The target is the lactose/cellobiose PTS transporter subunit IIB from Lactobacillales.

Target sequence: MIEAEAKTATEEAVVVAEAQLDAKTEKKVIESLAKGKENINVLVLCAGAGTSAMLANALKEGAEKYDAPITADAGAYGSHYEIMSDYDVIVLAPQVNSYYDDIKKDTDNLGIKLLATKGAEYIALTRDPEKAIEYILSEV

Starting minibinder sequence: SAEAERKLISLVRLYLVNLSFDYIGPNYSRRVIRRIEELVEERLLEVAERVRRAVEAGEGLEEAADELSKEAAKEIVEEVRSQ

All structures and binding effects here are computed predictions that only experiments could confirm.

What does the mutation Y28A do in the loop after the binder's first helix?

Result: The mutant is predicted to bind more tightly and becomes the incumbent, the design on which further mutants are built. Tyr28 lies against target Gln95 and Ser98 and hydrogen-bonds to the backbone of Pro94 and Gln95. Ala28 instead bonds through its own backbone to Ser98, so a smaller side chain may let the loop settle more comfortably.

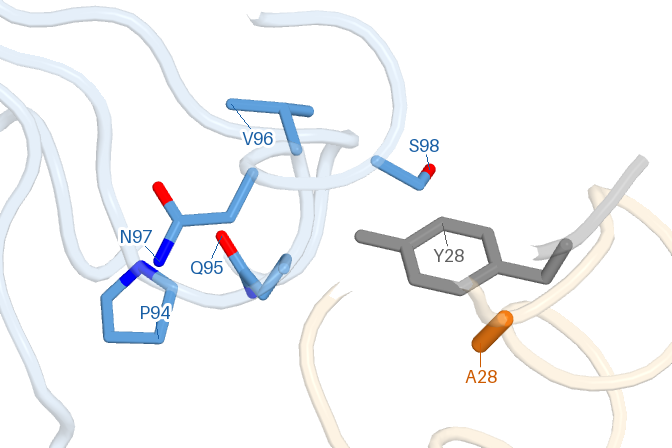
Y28A beside target Pro94 to Ser98, with the old side chain gray, the new one orange and target residues blue. These views use one predicted model apiece and draw its polar contacts as dashes; the text follows the consensus of the predictions, so the two can differ.

How does D22L, in the first helix, fare?

Result: Predicted binding is much weaker. Binder Asp22 hydrogen-bonds to the backbone of target Gly119 and Ala120. Leucine's side chain cannot accept such bonds, which may be why the mutant has no reliable placement on the target.

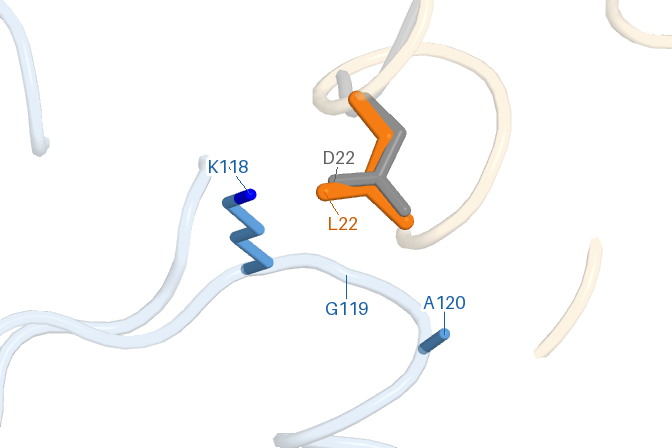
D22L overlaid on the incumbent's pose, near target Lys118, Gly119 and Ala120.

What follows from P26I in the binder's loop?

Result: This mutant is predicted to bind far more weakly. Pro26 shares a backbone hydrogen bond with target Ser98, whereas the isoleucine version docks uncertainly. Proline's rigid ring may hold the loop in a suitable shape.

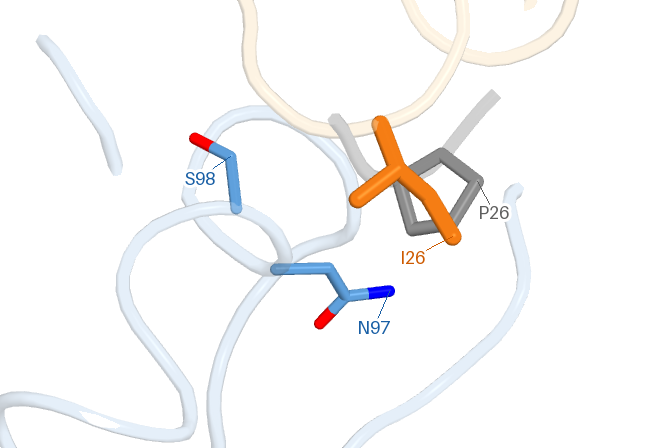
P26I beside target Asn97 and Ser98.

What happens with D22E+E37I+G58Y?

Result: Much weaker binding is expected, and no convincing complex emerges. Glutamate lengthens the side chain that bonds to target Gly119 and Ala120, while isoleucine removes a second-helix charge near target Ala47, Ala49 and Gln95. Binder Gly58, in a loop, has no lasting target contact. The three effects cannot be separated.

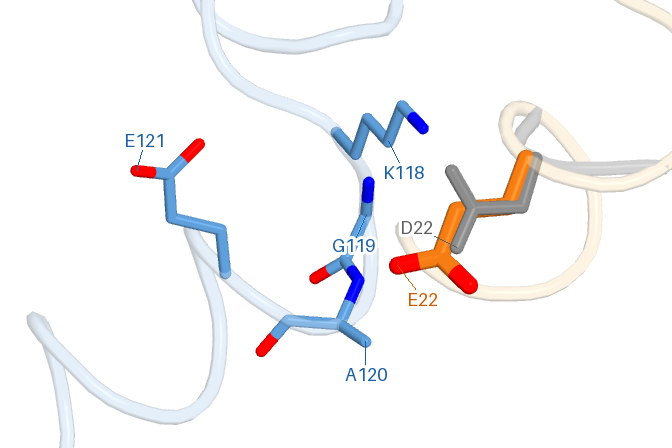
D22E superimposed on the incumbent's pose, with target Lys118 to Glu121.

What does E37Q do by itself?

Result: The mutant is predicted to bind much more weakly. Binder Glu37 only grazes target Ala47, Ala49 and Gln95, yet its neutral counterpart leaves the binding mode unresolved. The charge may matter, though these faint contacts do not show why.

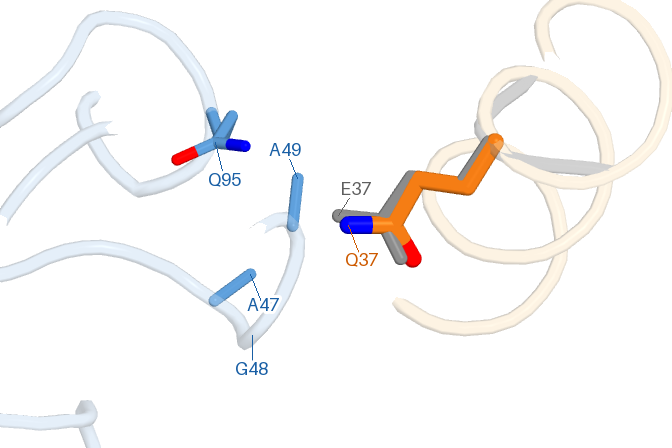
E37Q laid onto the incumbent's pose, near target Ala47, Ala49 and Gln95.

How does the binder respond to D22H?

Result: It is predicted to bind far more weakly, with no dependable docking position. Histidine can form hydrogen bonds, but its bulky ring probably cannot reproduce aspartate's fit against the backbone of target Gly119 and Ala120.

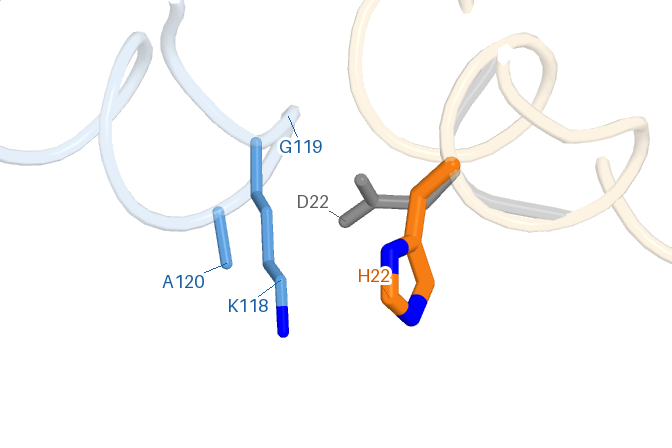
D22H overlaid on the incumbent's pose, beside target Lys118 to Ala120.

What comes of adding a hydroxyl in the first helix with F21Y?

Result: Computed binding weakens sharply. Binder Phe21 rests on target Pro94 and Gln95, while the tyrosine mutant cannot be placed with confidence. The hydroxyl may lack room or a bonding partner.

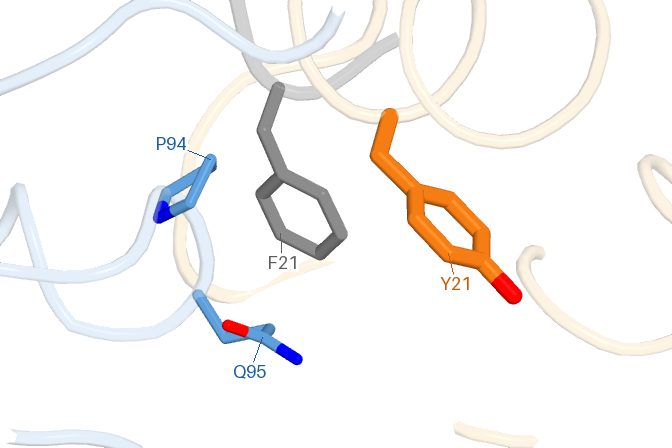
F21Y next to target Pro94 and Gln95.

What is the effect of I33Q in the second helix?

Result: Far weaker binding is predicted. Binder Ile33 brushes target Ala47, Gln95, Ser98 and Tyr99, and with glutamine the complex becomes uncertain. Such light contacts do not explain so large a loss.

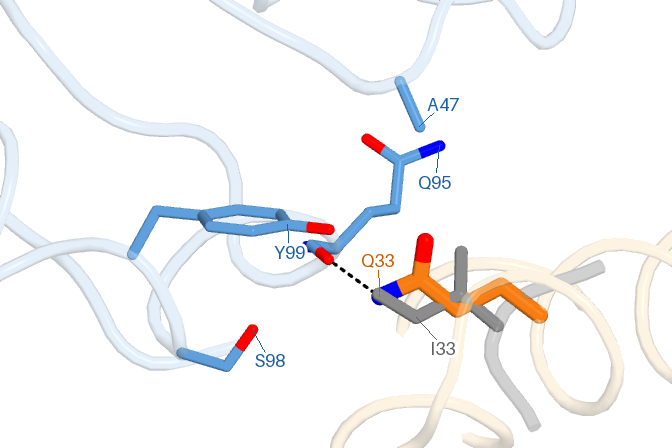
I33Q among target Ala47, Gln95, Ser98 and Tyr99.

How does L11M+A28Y+R52K compare with the incumbent?

Result: It is predicted to bind much more weakly and lacks a clear orientation. Binder Leu11 leans on target Arg127, binder Ala28 bonds to target Ser98, and binder Arg52 makes no consistent contact. Restoring Tyr28 reverses an earlier gain, but the other mutations may share the blame.

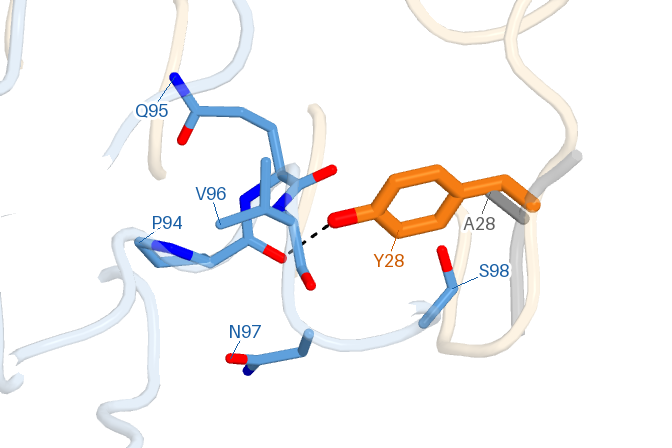
A28Y alongside target Pro94 to Ser98.

What happens when F21S removes the aromatic ring?

Result: The mutant is predicted to bind more tightly and takes over as the incumbent. Ser21 only skims target Pro94 and Gln95, where phenylalanine makes fuller contact. Binder Asn18 gains a hydrogen bond to Gln95, while binder Ala28 loses its bond to target Ser98. Removing the ring may give polar groups better access to Gln95.

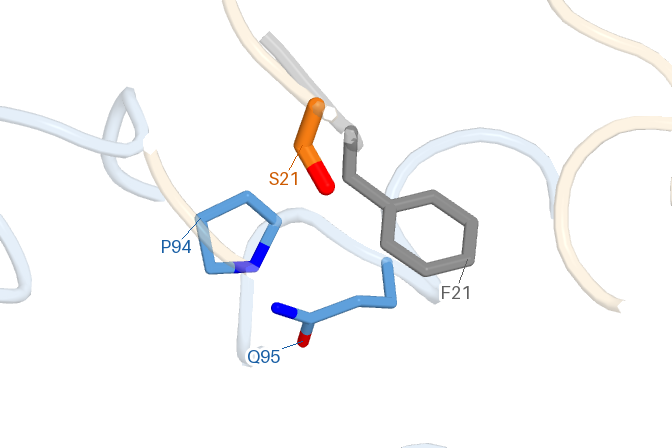
F21S beside target Pro94 and Gln95.

How does V17Q, one helical turn away, fare?

Result: Modelled binding is much weaker. Binder Val17 sits against target Gln95, and the glutamine mutant has no trustworthy fit. A compact nonpolar group may suit this spot better than a long polar one.

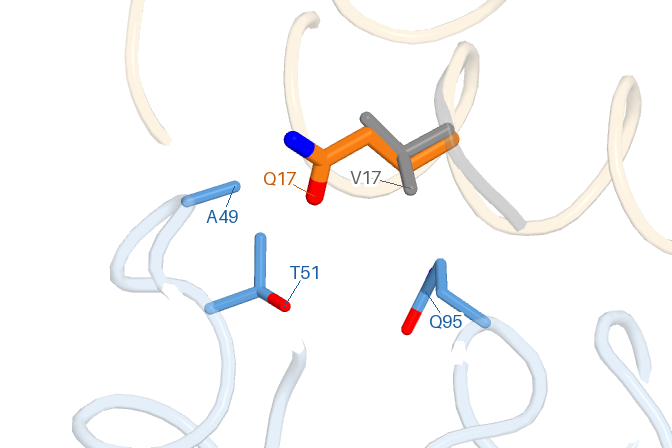
V17Q placed on the incumbent's pose, with target Ala49, Thr51 and Gln95.

What does S21L do?

Result: This mutant is predicted to bind far more weakly. Serine's light touch on target Pro94 and Gln95 gives way to an ill-defined complex. Leucine's shape may fit poorly here, but size alone is an unlikely cause, since earlier designs accommodate phenylalanine.

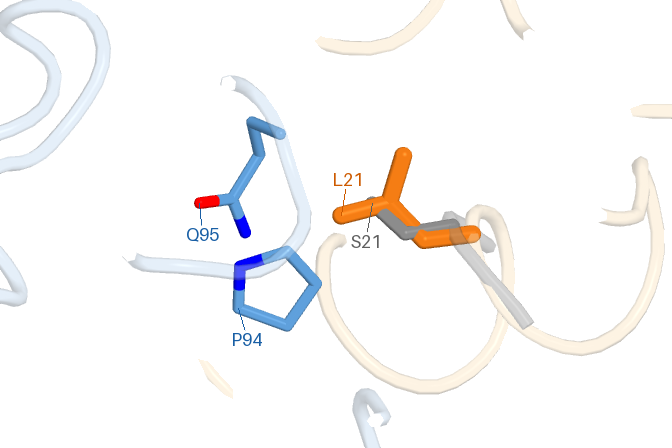
S21L overlaid on the incumbent's pose, near target Pro94 and Gln95.

What is the outcome of D22N+A28V+R52Q?

Result: Binding is predicted to be much weaker, with no reliable arrangement of the partners. Asparagine removes the charge facing the backbone of target Gly119 and Ala120, valine adds bulk near target Ser98, and binder Arg52 has no stable contact to lose. The other Asp22 mutants make D22N a suspect, though it is not isolated here.

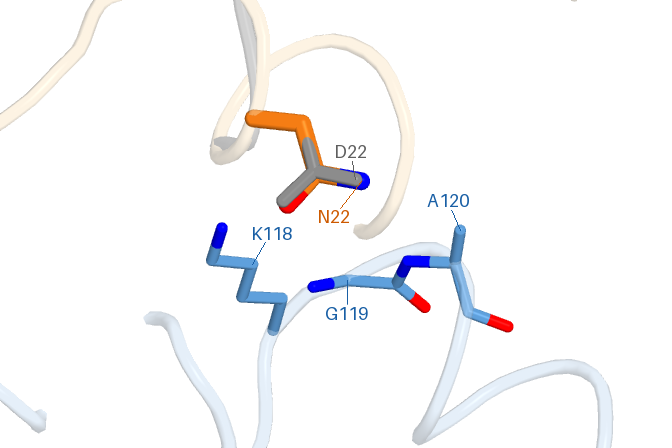
D22N superimposed on the incumbent's pose, by target Lys118 to Ala120.

What does A4V do near the start of the first helix?

Result: The mutant is predicted to bind much more weakly. Binder Ala4 has no persistent contact with the target, yet valine leaves the docking in doubt. The contacts offer no explanation.

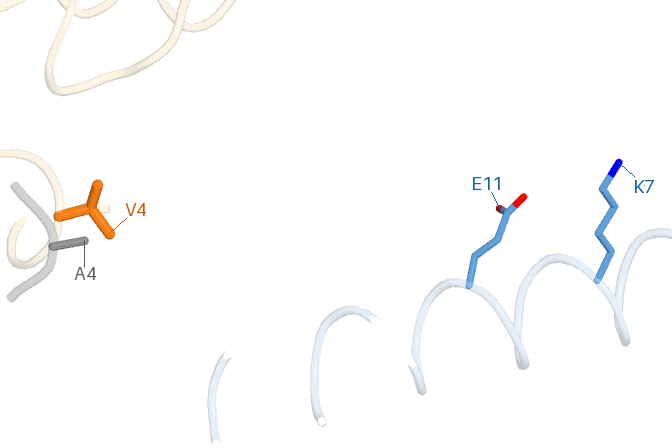
A4V shown with target Lys7 and Glu11.

How does L14I, an exchange of isomers, turn out?

Result: Predicted affinity falls steeply. From the first helix, Leu14 nestles among target Thr51, Met54, Tyr122, Ile123, Thr126 and Arg127, while the mutant finds no convincing seat. Isoleucine branches closer to the backbone and probably fills this patch less well.

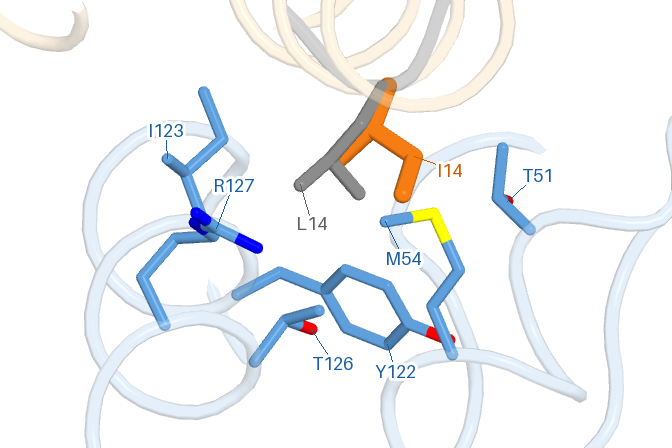
L14I laid onto the incumbent's pose, amid target Thr51, Met54, Tyr122, Ile123, Thr126 and Arg127.

What follows from S10L+V17I+I33P?

Result: The combination is predicted to bind far more weakly, and its position on the target is unclear. It enlarges binder Ser10, which meets target Met54, and binder Val17, which meets target Gln95. Proline replaces another Gln95 contact and may distort the second helix. Any of these could contribute.

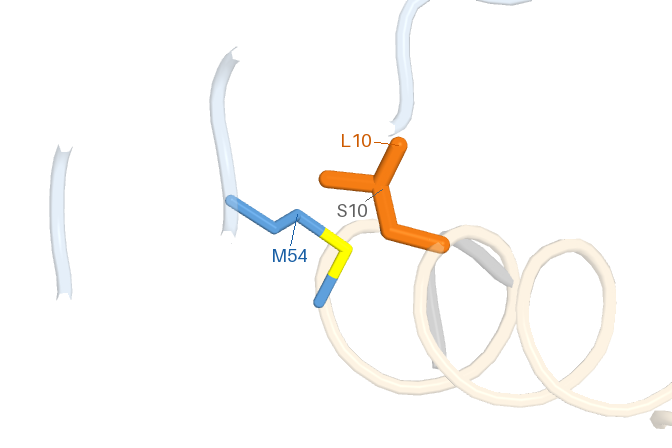
S10L overlaid on the incumbent's pose, next to target Met54.

What happens with I33S+E37D+E71R?

Result: The mutant is predicted to bind much more tightly and becomes the incumbent. Ser33 touches target Gln95 more lightly than isoleucine does, while Asp37 presses against Gln95 and hydrogen-bonds to it, where glutamate only grazes it. Position 71, in the third helix, has no regular target contact before or after.

Elsewhere, binder Arg13 now meets target Ala49, and binder Ser21 bonds to the backbone of target Pro94. Hydrogen bonds from binder Asn18 to target Gln95 and from binder Arg30 to target Tyr99 disappear. A better polar fit around Gln95 is plausible, but no single mutation can take the credit.

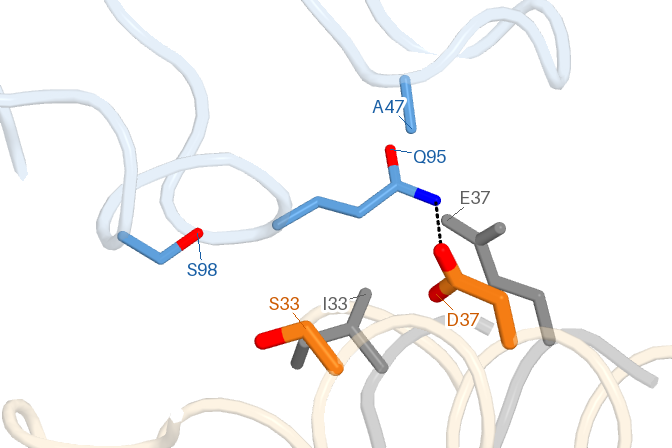
E37D and I33S near target Ala47, Gln95 and Ser98.

How does R30A+S33N+E41D, all in the second helix, fare?

Result: It is predicted to bind more weakly. Ala30 still touches target Tyr99 but lacks arginine's salt bridge to target Asp102. Asn33 makes fuller contact with target Gln95, and Asp41 gives up a faint contact with target Ala49. Binder Arg13 also loses Ala49, and binder Ser21 loses its hold on target Pro94. The missing polar links may explain the decline, though each mutation's share is unknown.

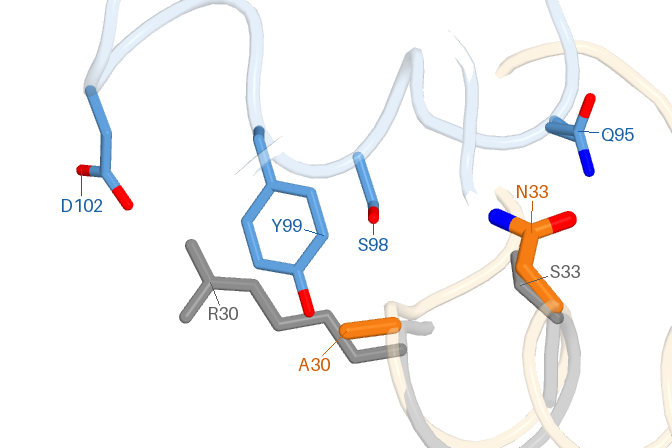
R30A and S33N with target Gln95, Ser98, Tyr99 and Asp102.

What is the effect of S21I?

Result: The mutant is predicted to bind about as tightly as the incumbent, which stays. Ile21 lies against target Pro94 and Gln95 but gives up serine's hydrogen bond to Pro94, and binder Arg13 loses contact with target Ala49. Added packing may offset these losses. The contrast with leucine could reflect either side-chain shape or the intervening mutations.

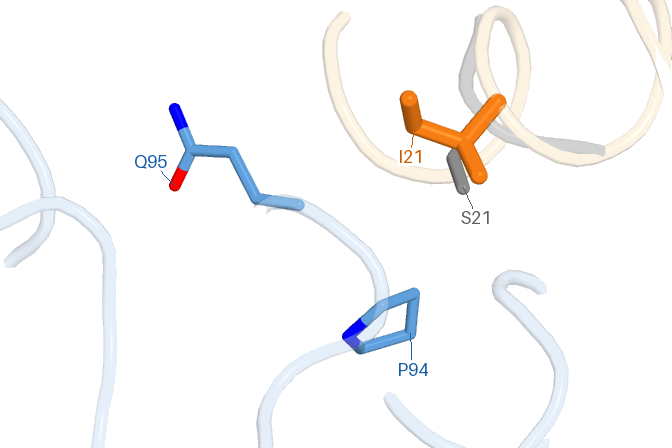
S21I beside target Pro94 and Gln95.

The best design overall carries F21S+Y28A+I33S+E37D+E71R. It is predicted to bind much more tightly than the start, with a confidently modelled interface.

Final sequence: SAEAERKLISLVRLYLVNLSSDYIGPNASRRVSRRIDELVEERLLEVAERVRRAVEAGEGLEEAADELSKRAAKEIVEEVRSQ

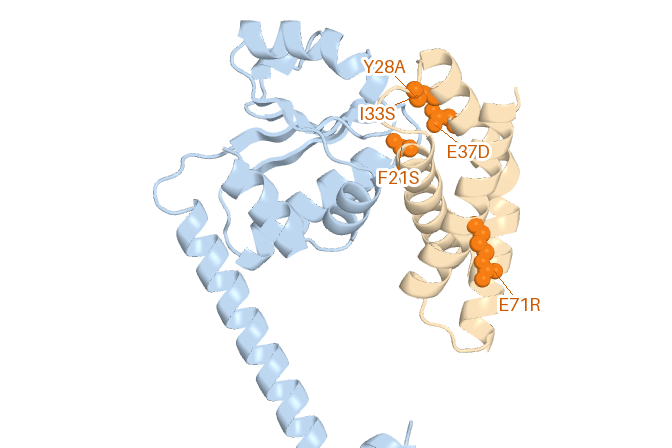
The final complex, with the target pale blue, the binder pale orange and the side chains that differ from the start as orange spheres.

The predictions favor a first helix that offers this target both a nonpolar face and a short acid. Binder Leu14 fills the patch around target Met54, Tyr122 and Ile123, supported by binder Leu11, Tyr15, Asn18 and Leu19. Binder Asp22 bonds to the backbone of target Gly119 and Ala120 at the start of a helix, where a negative charge is generally welcome.

Around target Pro94, Gln95 and Ser98, they favor compact binder side chains: Val17, serine at 21 (or isoleucine in the final background), Pro26, Ala28, and Ser33 together with Asp37. Salt bridges join binder Arg30 to target Asp102 and binder Glu62 to target Arg127, although neither is tested alone.

In the backgrounds tried, the predictions argue against replacing binder Asp22, and against valine at 4, isoleucine at 14 or 26, tyrosine or leucine at 21, and glutamine at 17, 33 or 37.